The target was a DUF7718 domain-containing protein from Archaea, possibly just one domain of it.

Target sequence: MGMKEIYVKDLDLGHKRRLIKKLYKVKKSKEYPIGLKFCIQYLYQRNDEWLEIVRIDNYLHQNKPGTHIHLFNKEQVKREELTFKEAEIRAEETAEKIIGFLEGEKNGKD

Starting nanobody, numbered sequentially along the chain: QVQLVESGGGLVQAEGSLRLSCLVSGDTESIGPAGWYRQAPGKQREFVARILESGITVYADSVRGRFTISKDNSKKTLYLQMGSLQPEDTAVYYCRLIDIDDYWGQGTQVTVSS

Structure prediction before any mutation:
């Protein structure tokens, strides 16, 4: 088969945070030149609802390859070539900054 | 491949301070995202603090302002400086390294007496 699971984890980080990591070995191609397919999702629970704060993946989106960074409440997708480990680090750091902003909003009542 | 050993626990009076250490051994060049968790008798393990690769820190509300997480990459050691300790802080404290795999230490007991 053309795809083999290397690592799939759904990690409870505590403090309303959750980290989902998926890594697959795939056949090398123009779309996957390193032969790896991955997705990192960092979730935050607000008002009993899990929000996807950051998602970083190299999945094909509208037939476009490469690594994509999707941010909470942003329609624009950023592109940056990242390894699986770099993507995990980037997702966690970016997500905590966004969560910090979101928590500041609830404290900023007029 | 990676082992975590906590130390620095013990008995301390309320309002006292304690510094926990977590030595990371094995095949790592630096401490990545890592944190401290604790479990009191009869309760679920709960988050205490986390430090990210860049040094960004996150704290549980119950410890913010009293506890400080830090790391020393040259010594491969994660720290938790605990101040203004209260009996409610009594628990087994675990360090956790979140890398490709999820690693946990064996824990160190902290007991805060009134």
């Amino acid at each position: 088969m053309g795809m083999k699971e290397i690592y799939v984890k759904d990690l409870d980080l505590g403090h309303k945070r959750r980290l989902i990591k998926k890594l697959y070995k795939v056949k090398k191609s123009k779309e996957y030149p390193i032969g790896l397919k991955f997705c990192i999702q960092y979730l935050y629970q607000r008002n009993d609802e899990w929000l996807e704060i950051v998602r970083i993946d190299n999945y094909l989106h509208q037939n476009k390859p490469g690594t994509h960074i999707h941010l909470f409440n942003k329609e624009q997708v950023k592109r940056e070539e990242l390894t699986f480990k770099e993507a995990e680090i980037r997702a966690e750091e970016t997500a905590e900054k966004i969560i910090g902003f979101l928590e500041g909003e609830k404290n900023g009542k007029d | 491949q990676v082992q975590l050993v906590e130390s620095g626990g013990g008995l301390v009076q309320a309002e006292g301070s304690l510094r926990l250490s977590c030595l990371v051994s094995g095949d790592t060049e630096s401490i990545g995202p890592a944190g401290w968790y604790r479990q009191a008798p009869g309760k679920q393990r709960e988050f205490v603090a986390r430090i990210l690769e860049s040094g960004i820190t996150v704290y549980a509300d119950s410890v913010r302002g009293r506890f400080t997480i830090s790391k020393d990459n040259s010594k491969k050691t994660l720290y938790l400086q605990m101040g203004s300790l209260q009996p409610e802080d009594t628990a087994v404290y675990y360090c956790r390294l979140i890398d490709i795999d999820d690693y946990w230490g064996q824990g160190t007991q902290v007991t805060v007496s009134s």

All structures and binding changes here were computed, and none was measured in the lab.

The first variant paired L52V with I56F, both in CDR2. Predicted verdict: impaired binder. The binder's L52 had rested against the target's helical residues E92, E93 and E96, and I56 against its K97. Shortening one side chain while enlarging the other may have spoiled that fit, but the variant could not be placed reliably. The starting design remained the parent.

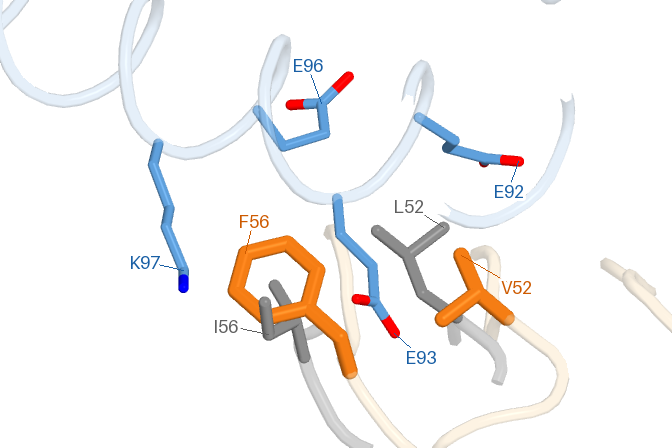
L52V and I56F near target E92, E93, E96 and K97, with old side chains in gray, new ones in orange and target residues in blue. The close-ups each come from a single predicted structure, whose polar contacts are dashed; the text counts only contacts that most of the models share.

If I had to sum up the prediction for L52K plus V58N, it'd be "much worse". The binder's V58, also in CDR2, had leaned on target E96, so two hydrophobic contacts were exchanged for polar groups. Lysine might seem a natural partner for a glutamate-rich helix, yet no dependable binding mode emerged, and the pair was dropped.

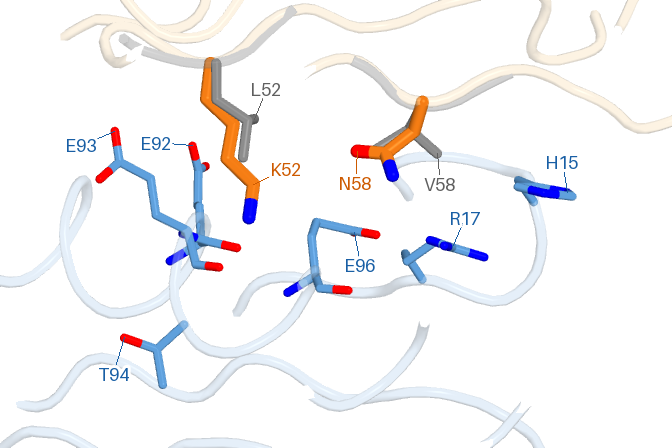
L52K and V58N laid onto the parent's pose, near target H15, R17, E92, E93 and E96.

If S54M were made, binding would probably be about the same. This CDR2 serine had hydrogen-bonded to target E93 through both backbone and side chain. Methionine kept the backbone bond and lay against E93, while the binder's D101 gained a salt bridge to target K9. The gains and losses may have cancelled, and serine stayed.

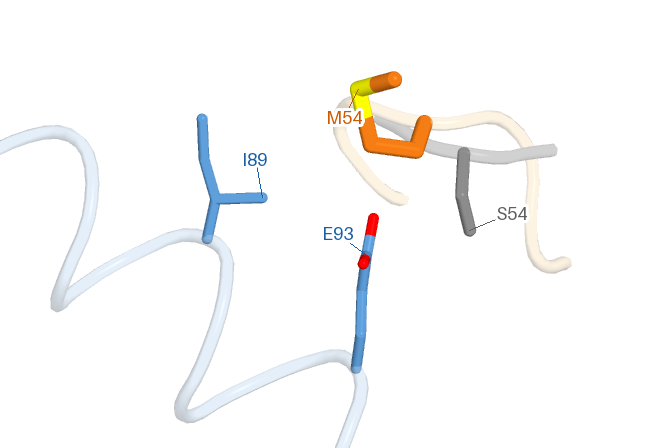
S54M beside target I89 and E93.

Quick pass on L52R with V58Q: predicted to hurt binding badly. There was no trustworthy pose to compare with the old contacts along the target helix. This was again a cation at binder position 52 and an amide at 58, suggesting that at least one of the two sites preferred a hydrophobic residue. The parent was unchanged.

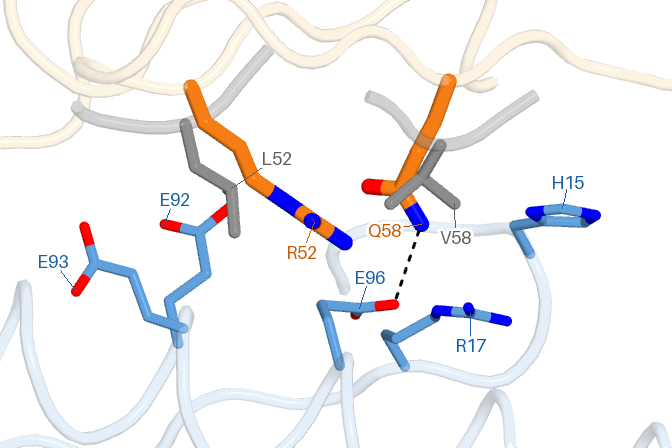
L52R and V58Q near target H15, R17, E92, E93 and E96.

Next came S54G, and the computed verdict was a severely impaired binder. Glycine removed the hydroxyl that bonded to target E93, and the complex became uncertain. Since methionine had been tolerated, the hydroxyl alone was an unlikely explanation. Having no side chain at all may have loosened the loop, so serine was retained.

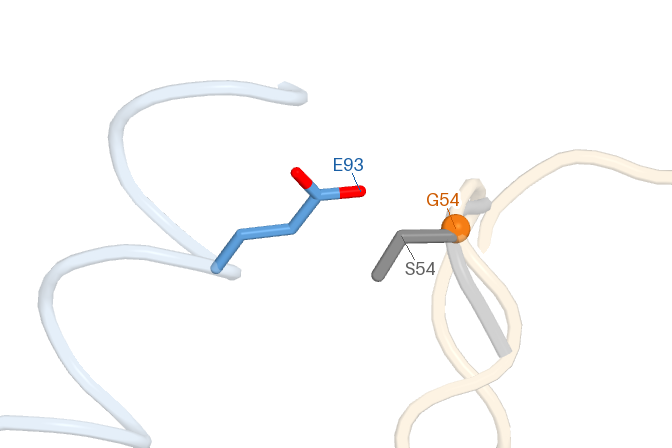
S54G laid onto the parent's pose, beside target E93.

In a word, the prediction for I56T plus R96K was "worse". Threonine made the binder's contact point with target K97 smaller and more polar. In CDR3, lysine replaced an arginine that had hydrogen-bonded to the backbone of target D12. Without a reliable pose I couldn't assign the loss to either substitution, and neither was kept.

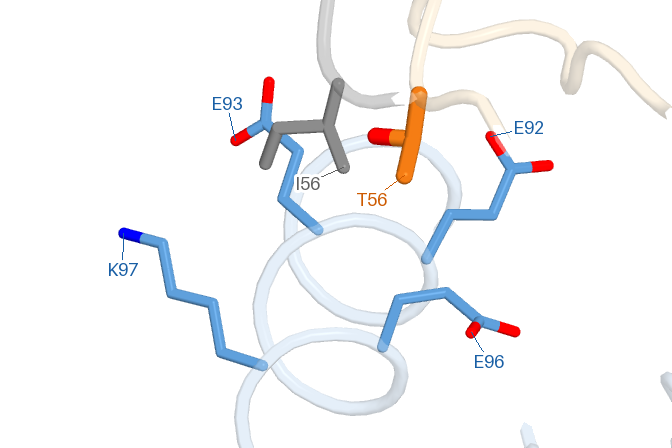
I56T near target E92, E93, E96 and K97.

With I56L and D101V, binding would probably be compromised. Leucine changed only the branching of the side chain next to target K97, and the binder's D101 in CDR3 had merely grazed target Y7. Those contacts explained little, and the variant's placement was uncertain. The starting design was still the parent.

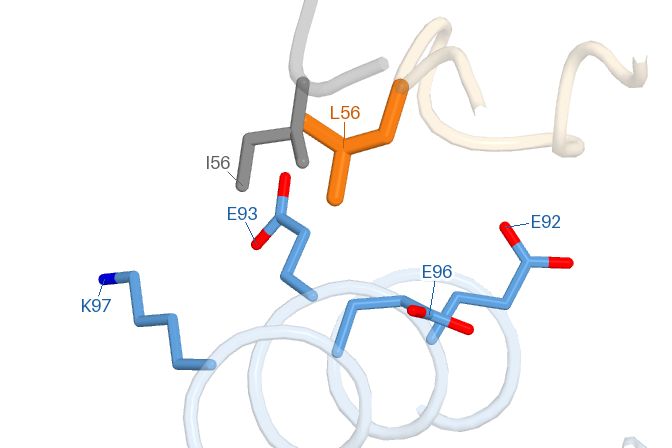
I56L near target E92, E93, E96 and K97.

A quick look at P33K with V58I: expected to help binding. The CDR1 proline had simply touched target E92, whereas lysine kept that contact and formed salt bridges to E88 and E92. Isoleucine stayed against target E96, as valine had.

Elsewhere, the binder's R50 picked up target L13, its L52 left E93 and E96, and its S54 lost the backbone bond to E93. Charge pairing with the acidic helix was a plausible benefit, though the substitutions weren't tested separately. This variant became the parent.

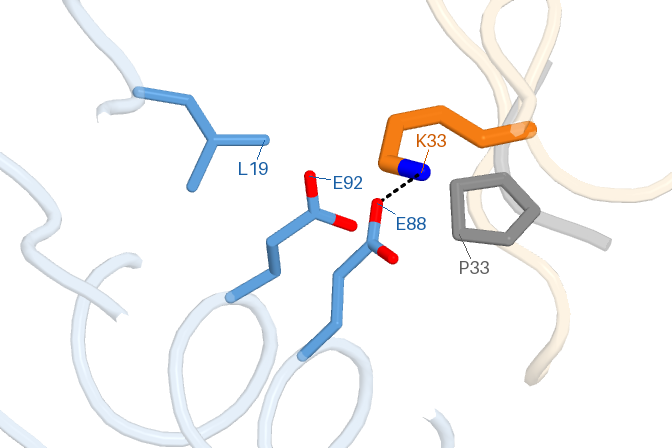
P33K near target L19, E88 and E92.

K33I and Y59K followed. Predicted verdict: improved binder. Isoleucine gave up the new salt bridges and only brushed target L11, L13, L19, E88 and E92, so those bridges were evidently dispensable. In CDR2, tyrosine had by now been in marginal contact with target H15, and its lysine replacement paired with the target's terminal D110.

A hydrophobic side chain at 33 may have suited the nearby target leucines, or the new charge pair may have helped. Both substitutions were carried forward.

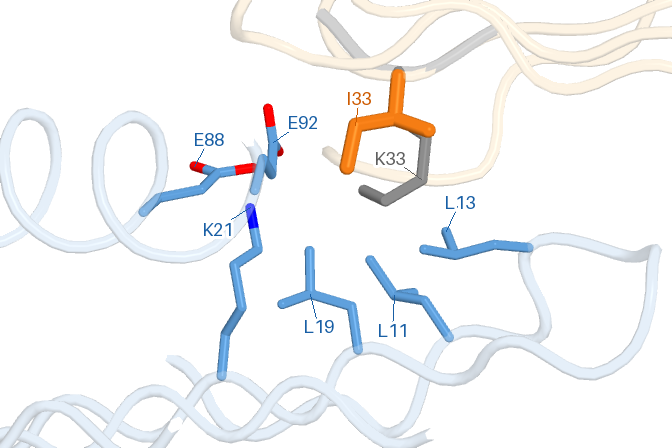
K33I, with the old binder laid onto the new pose, near target L11, L13, L19, E88 and E92.

My summary of the prediction for S54Y plus I100W would be "far worse". In this parent, the binder's S54 sat against target I89 and E92, with two hydrogen bonds to E92. Tyrosine kept I89 but moved its backbone bond to E93. In CDR3, isoleucine had hardly reached target K9, while tryptophan lay against Y7, L23 and F84 and made a backbone bond to Y7.

The added aromatic contacts did not rescue the variant, perhaps because the hold on target E92 mattered more. It was discarded.

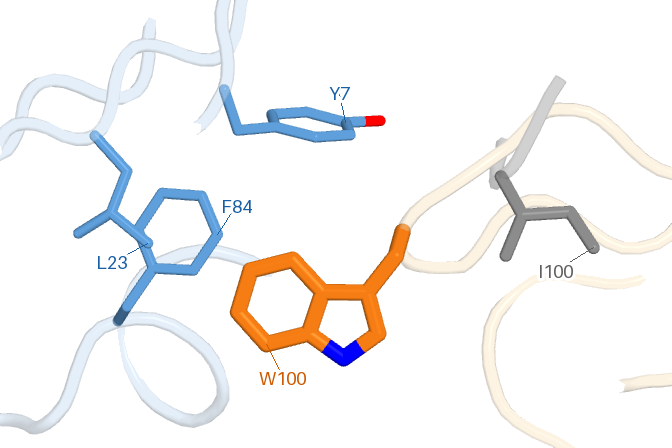
I100W near target Y7, L23 and F84.

If R96N were made, binding would probably be greatly improved. The binder's R96 no longer had a steady target contact in this parent, and asparagine had none either. The binder's E53 also lost its contact with target I89, so the contacts didn't explain the gain. A smaller, neutral residue might have let CDR3 settle better, but that was only my guess. R96N joined the parent.

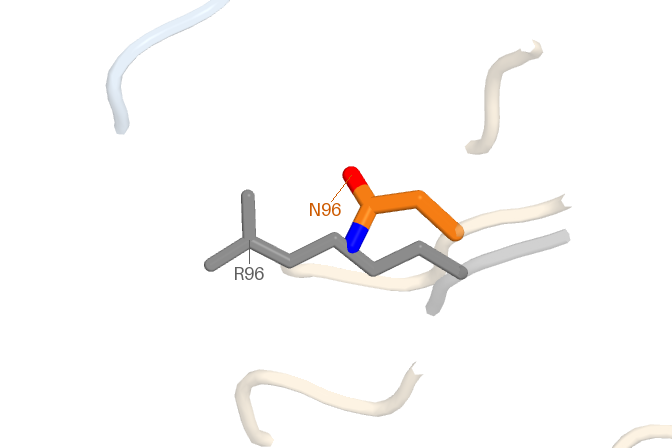
R96N, with no target residue close enough to be drawn.

Quick pass on S54D: predicted to hurt binding heavily. Aspartate put a negative charge where serine had hydrogen-bonded to target E92, with E93 next door. Repulsion was a reasonable suspect, although the model offered no credible pose to check it against. The parent kept its serine.

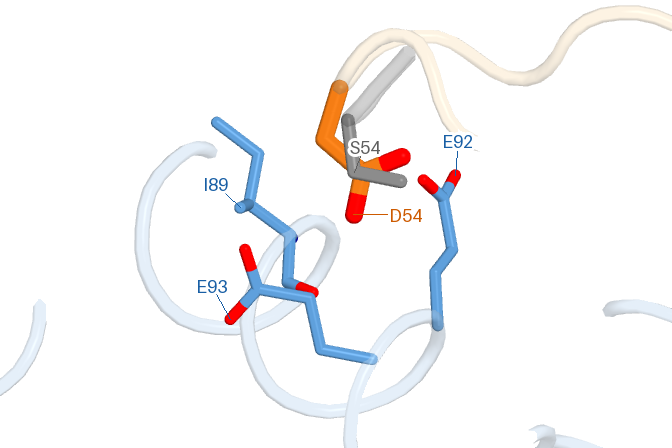
S54D laid onto the parent's pose, near target I89, E92 and E93.

For I100Y, the computed verdict was an equivalent binder. A faint contact with target K9 became a backbone hydrogen bond to the same residue. Such a bond makes no use of the aromatic ring, which suggested that the larger side chain had little to offer here. Isoleucine stayed.

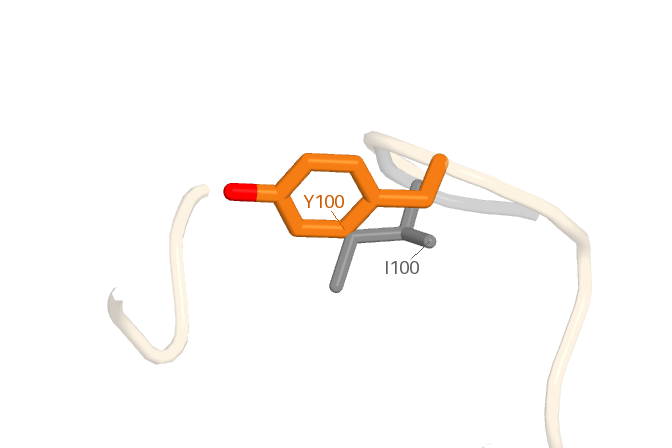
I100Y, with no target residue close enough to be drawn.

Summed up briefly, L52F with S54R was predicted to be much worse. The binder's L52 now nestled among target L13, Y42 and E92, bridging the strands and the helix. Phenylalanine may have crowded that space, and arginine may have been too long for serine's spot by target I89 and E92. The variant had no convincing placement and was dropped.

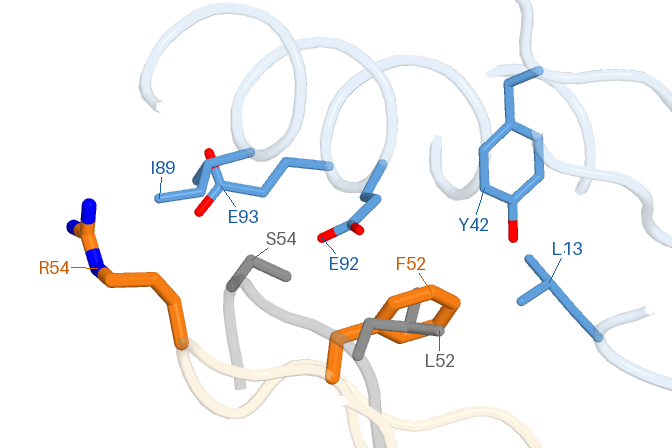
L52F and S54R near target L13, Y42, I89, E92 and E93.

With L52E alone, binding would probably be severely compromised. No reliable complex emerged, but this variant did isolate the position. Glutamate would bring a carboxylate up against target L13 and Y42 and close to the like-charged E92. Together with the earlier variants, that suggested a site needing both leucine's hydrophobicity and roughly its shape, and leucine was retained.

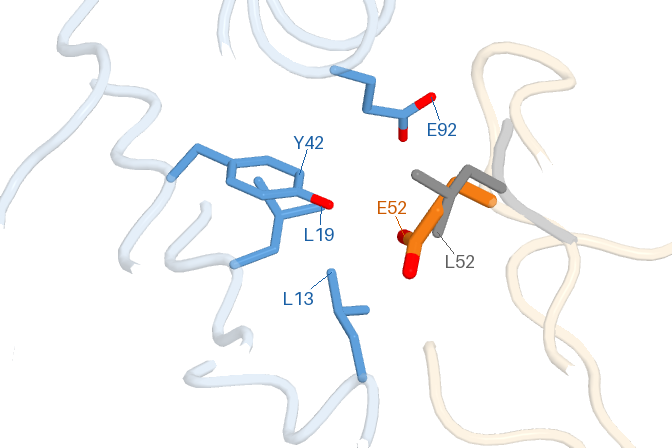
L52E laid onto the parent's pose, near target L13, L19, Y42 and E92.

A quick read of I58V plus I98D: expected to hurt binding greatly. The binder's I58 had come to rest on target H15 and R17, and valine reached only H15. In CDR3, I98 had lain against target L11, which aspartate scarcely touched. The binder's framework F47 also lost target G14 and H15, and its L52 lost Y42, although its E53 regained I89.

Both substitutions removed hydrophobic surface, which may have loosened the grip on the target's strands and loop. Neither was kept.

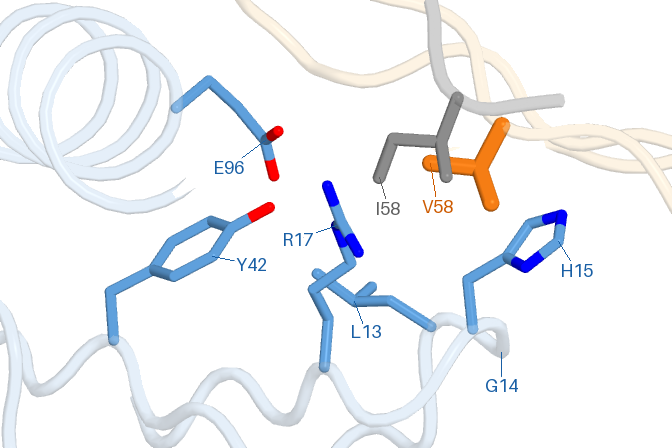
I58V near target L13, G14, H15, R17, Y42 and E96.

Then came R50Q with D101E. Predicted verdict: strongly impaired binder. The CDR2 arginine had hydrogen-bonded to the backbone of target D12 and L13, and glutamine kept only the side-on contact with L13. The binder's D101 had just skimmed target K9, and glutamate found no steady partner. The binder's F47 also lost target G14, and its D99 lost a backbone bond to Y7.

Arginine's reach and multiple donors suit backbone carbonyls, so I suspected R50Q, though it wasn't isolated. The parent stood.

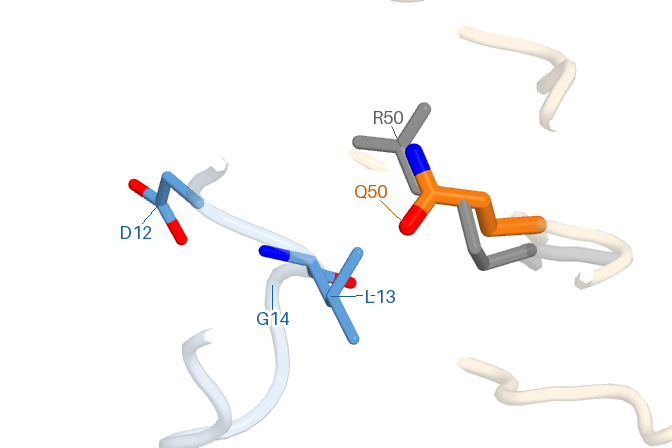
R50Q near target D12, L13 and G14.

If I had to sum up the prediction for S54K, it'd be "far worse". Lysine offered the opposite charge to target E92 and E93, yet the model could not settle on a pose. With aspartate also faring badly, the site seemed to depend more on serine's compact fit and hydrogen bonding than on charge. Serine stayed.

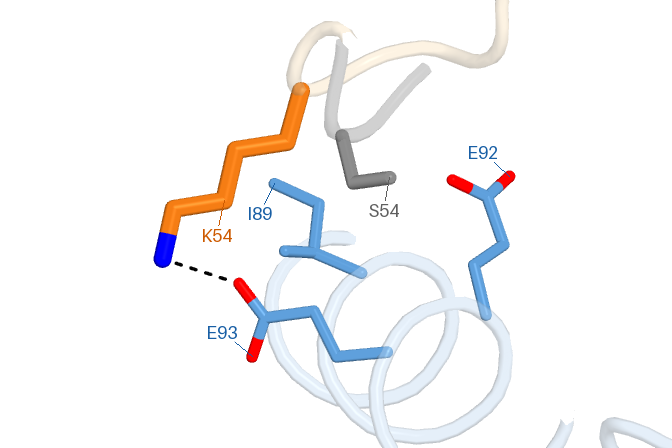
S54K near target I89, E92 and E93.

If S54R and K59R were made, binding would probably be badly compromised. The binder's K59 was by now only grazing target H15, whereas S54 still held E92 with two hydrogen bonds. The pose was again uncertain. The S54K result pointed toward position 54 as the problem, though K59R couldn't be cleared, and both were left out.

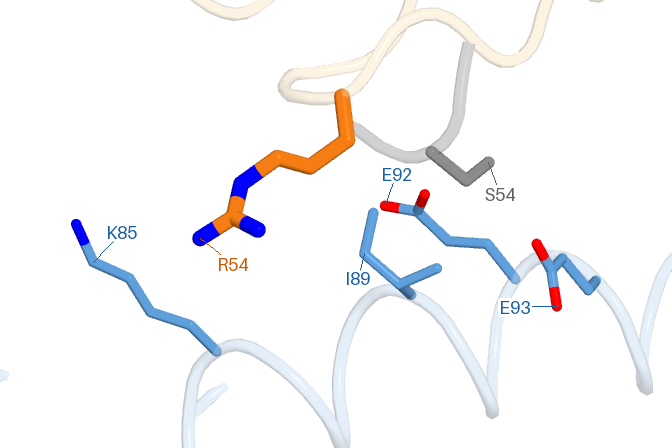
S54R near target K85, I89, E92 and E93.

The best design overall was the parent established by R96N, carrying P33I, V58I, Y59K and R96N relative to the start. It was predicted to bind far better than the starting nanobody, with a confidently modelled interface.

Final sequence: QVQLVESGGGLVQAEGSLRLSCLVSGDTESIGIAGWYRQAPGKQREFVARILESGITIKADSVRGRFTISKDNSKKTLYLQMGSLQPEDTAVYYCNLIDIDDYWGQGTQVTVSS

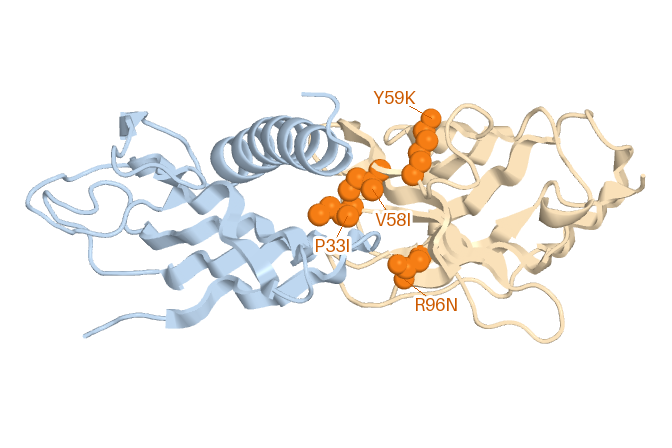
The whole final complex, with the target in pale blue, the binder in pale orange and side chains that differ from the start as orange spheres.

For this target, the predictions favored a binder whose CDR2 spanned the acidic helix and the neighboring strands. They favored leucine at binder position 52, against target L13, Y42 and E92, and a small hydrogen-bonding serine at 54, against I89 and E92. The binder's R50 bonded to the backbone of target D12 and L13, and its E53 paired with K85.

Around that core, hydrophobic side chains were preferred: the binder's I56 on target E93 and E96, I58 on H15 and R17, F47 on G14 and H15, and I98 on L11. The binder's D99 added hydrogen bonds to target Y7 and a salt bridge to K21. Asparagine was strongly favored over arginine at binder position 96 despite making no steady contact, while I33 and K59 were supported only as a pair.

The predictions argued against charge at binder positions 52 and 54, even when it complemented the helix, and against glycine at 54. On weaker evidence from paired substitutions, they also discouraged aromatic bulk at those two sites, shortening R50, or trading away hydrophobic surface at 58 and 98.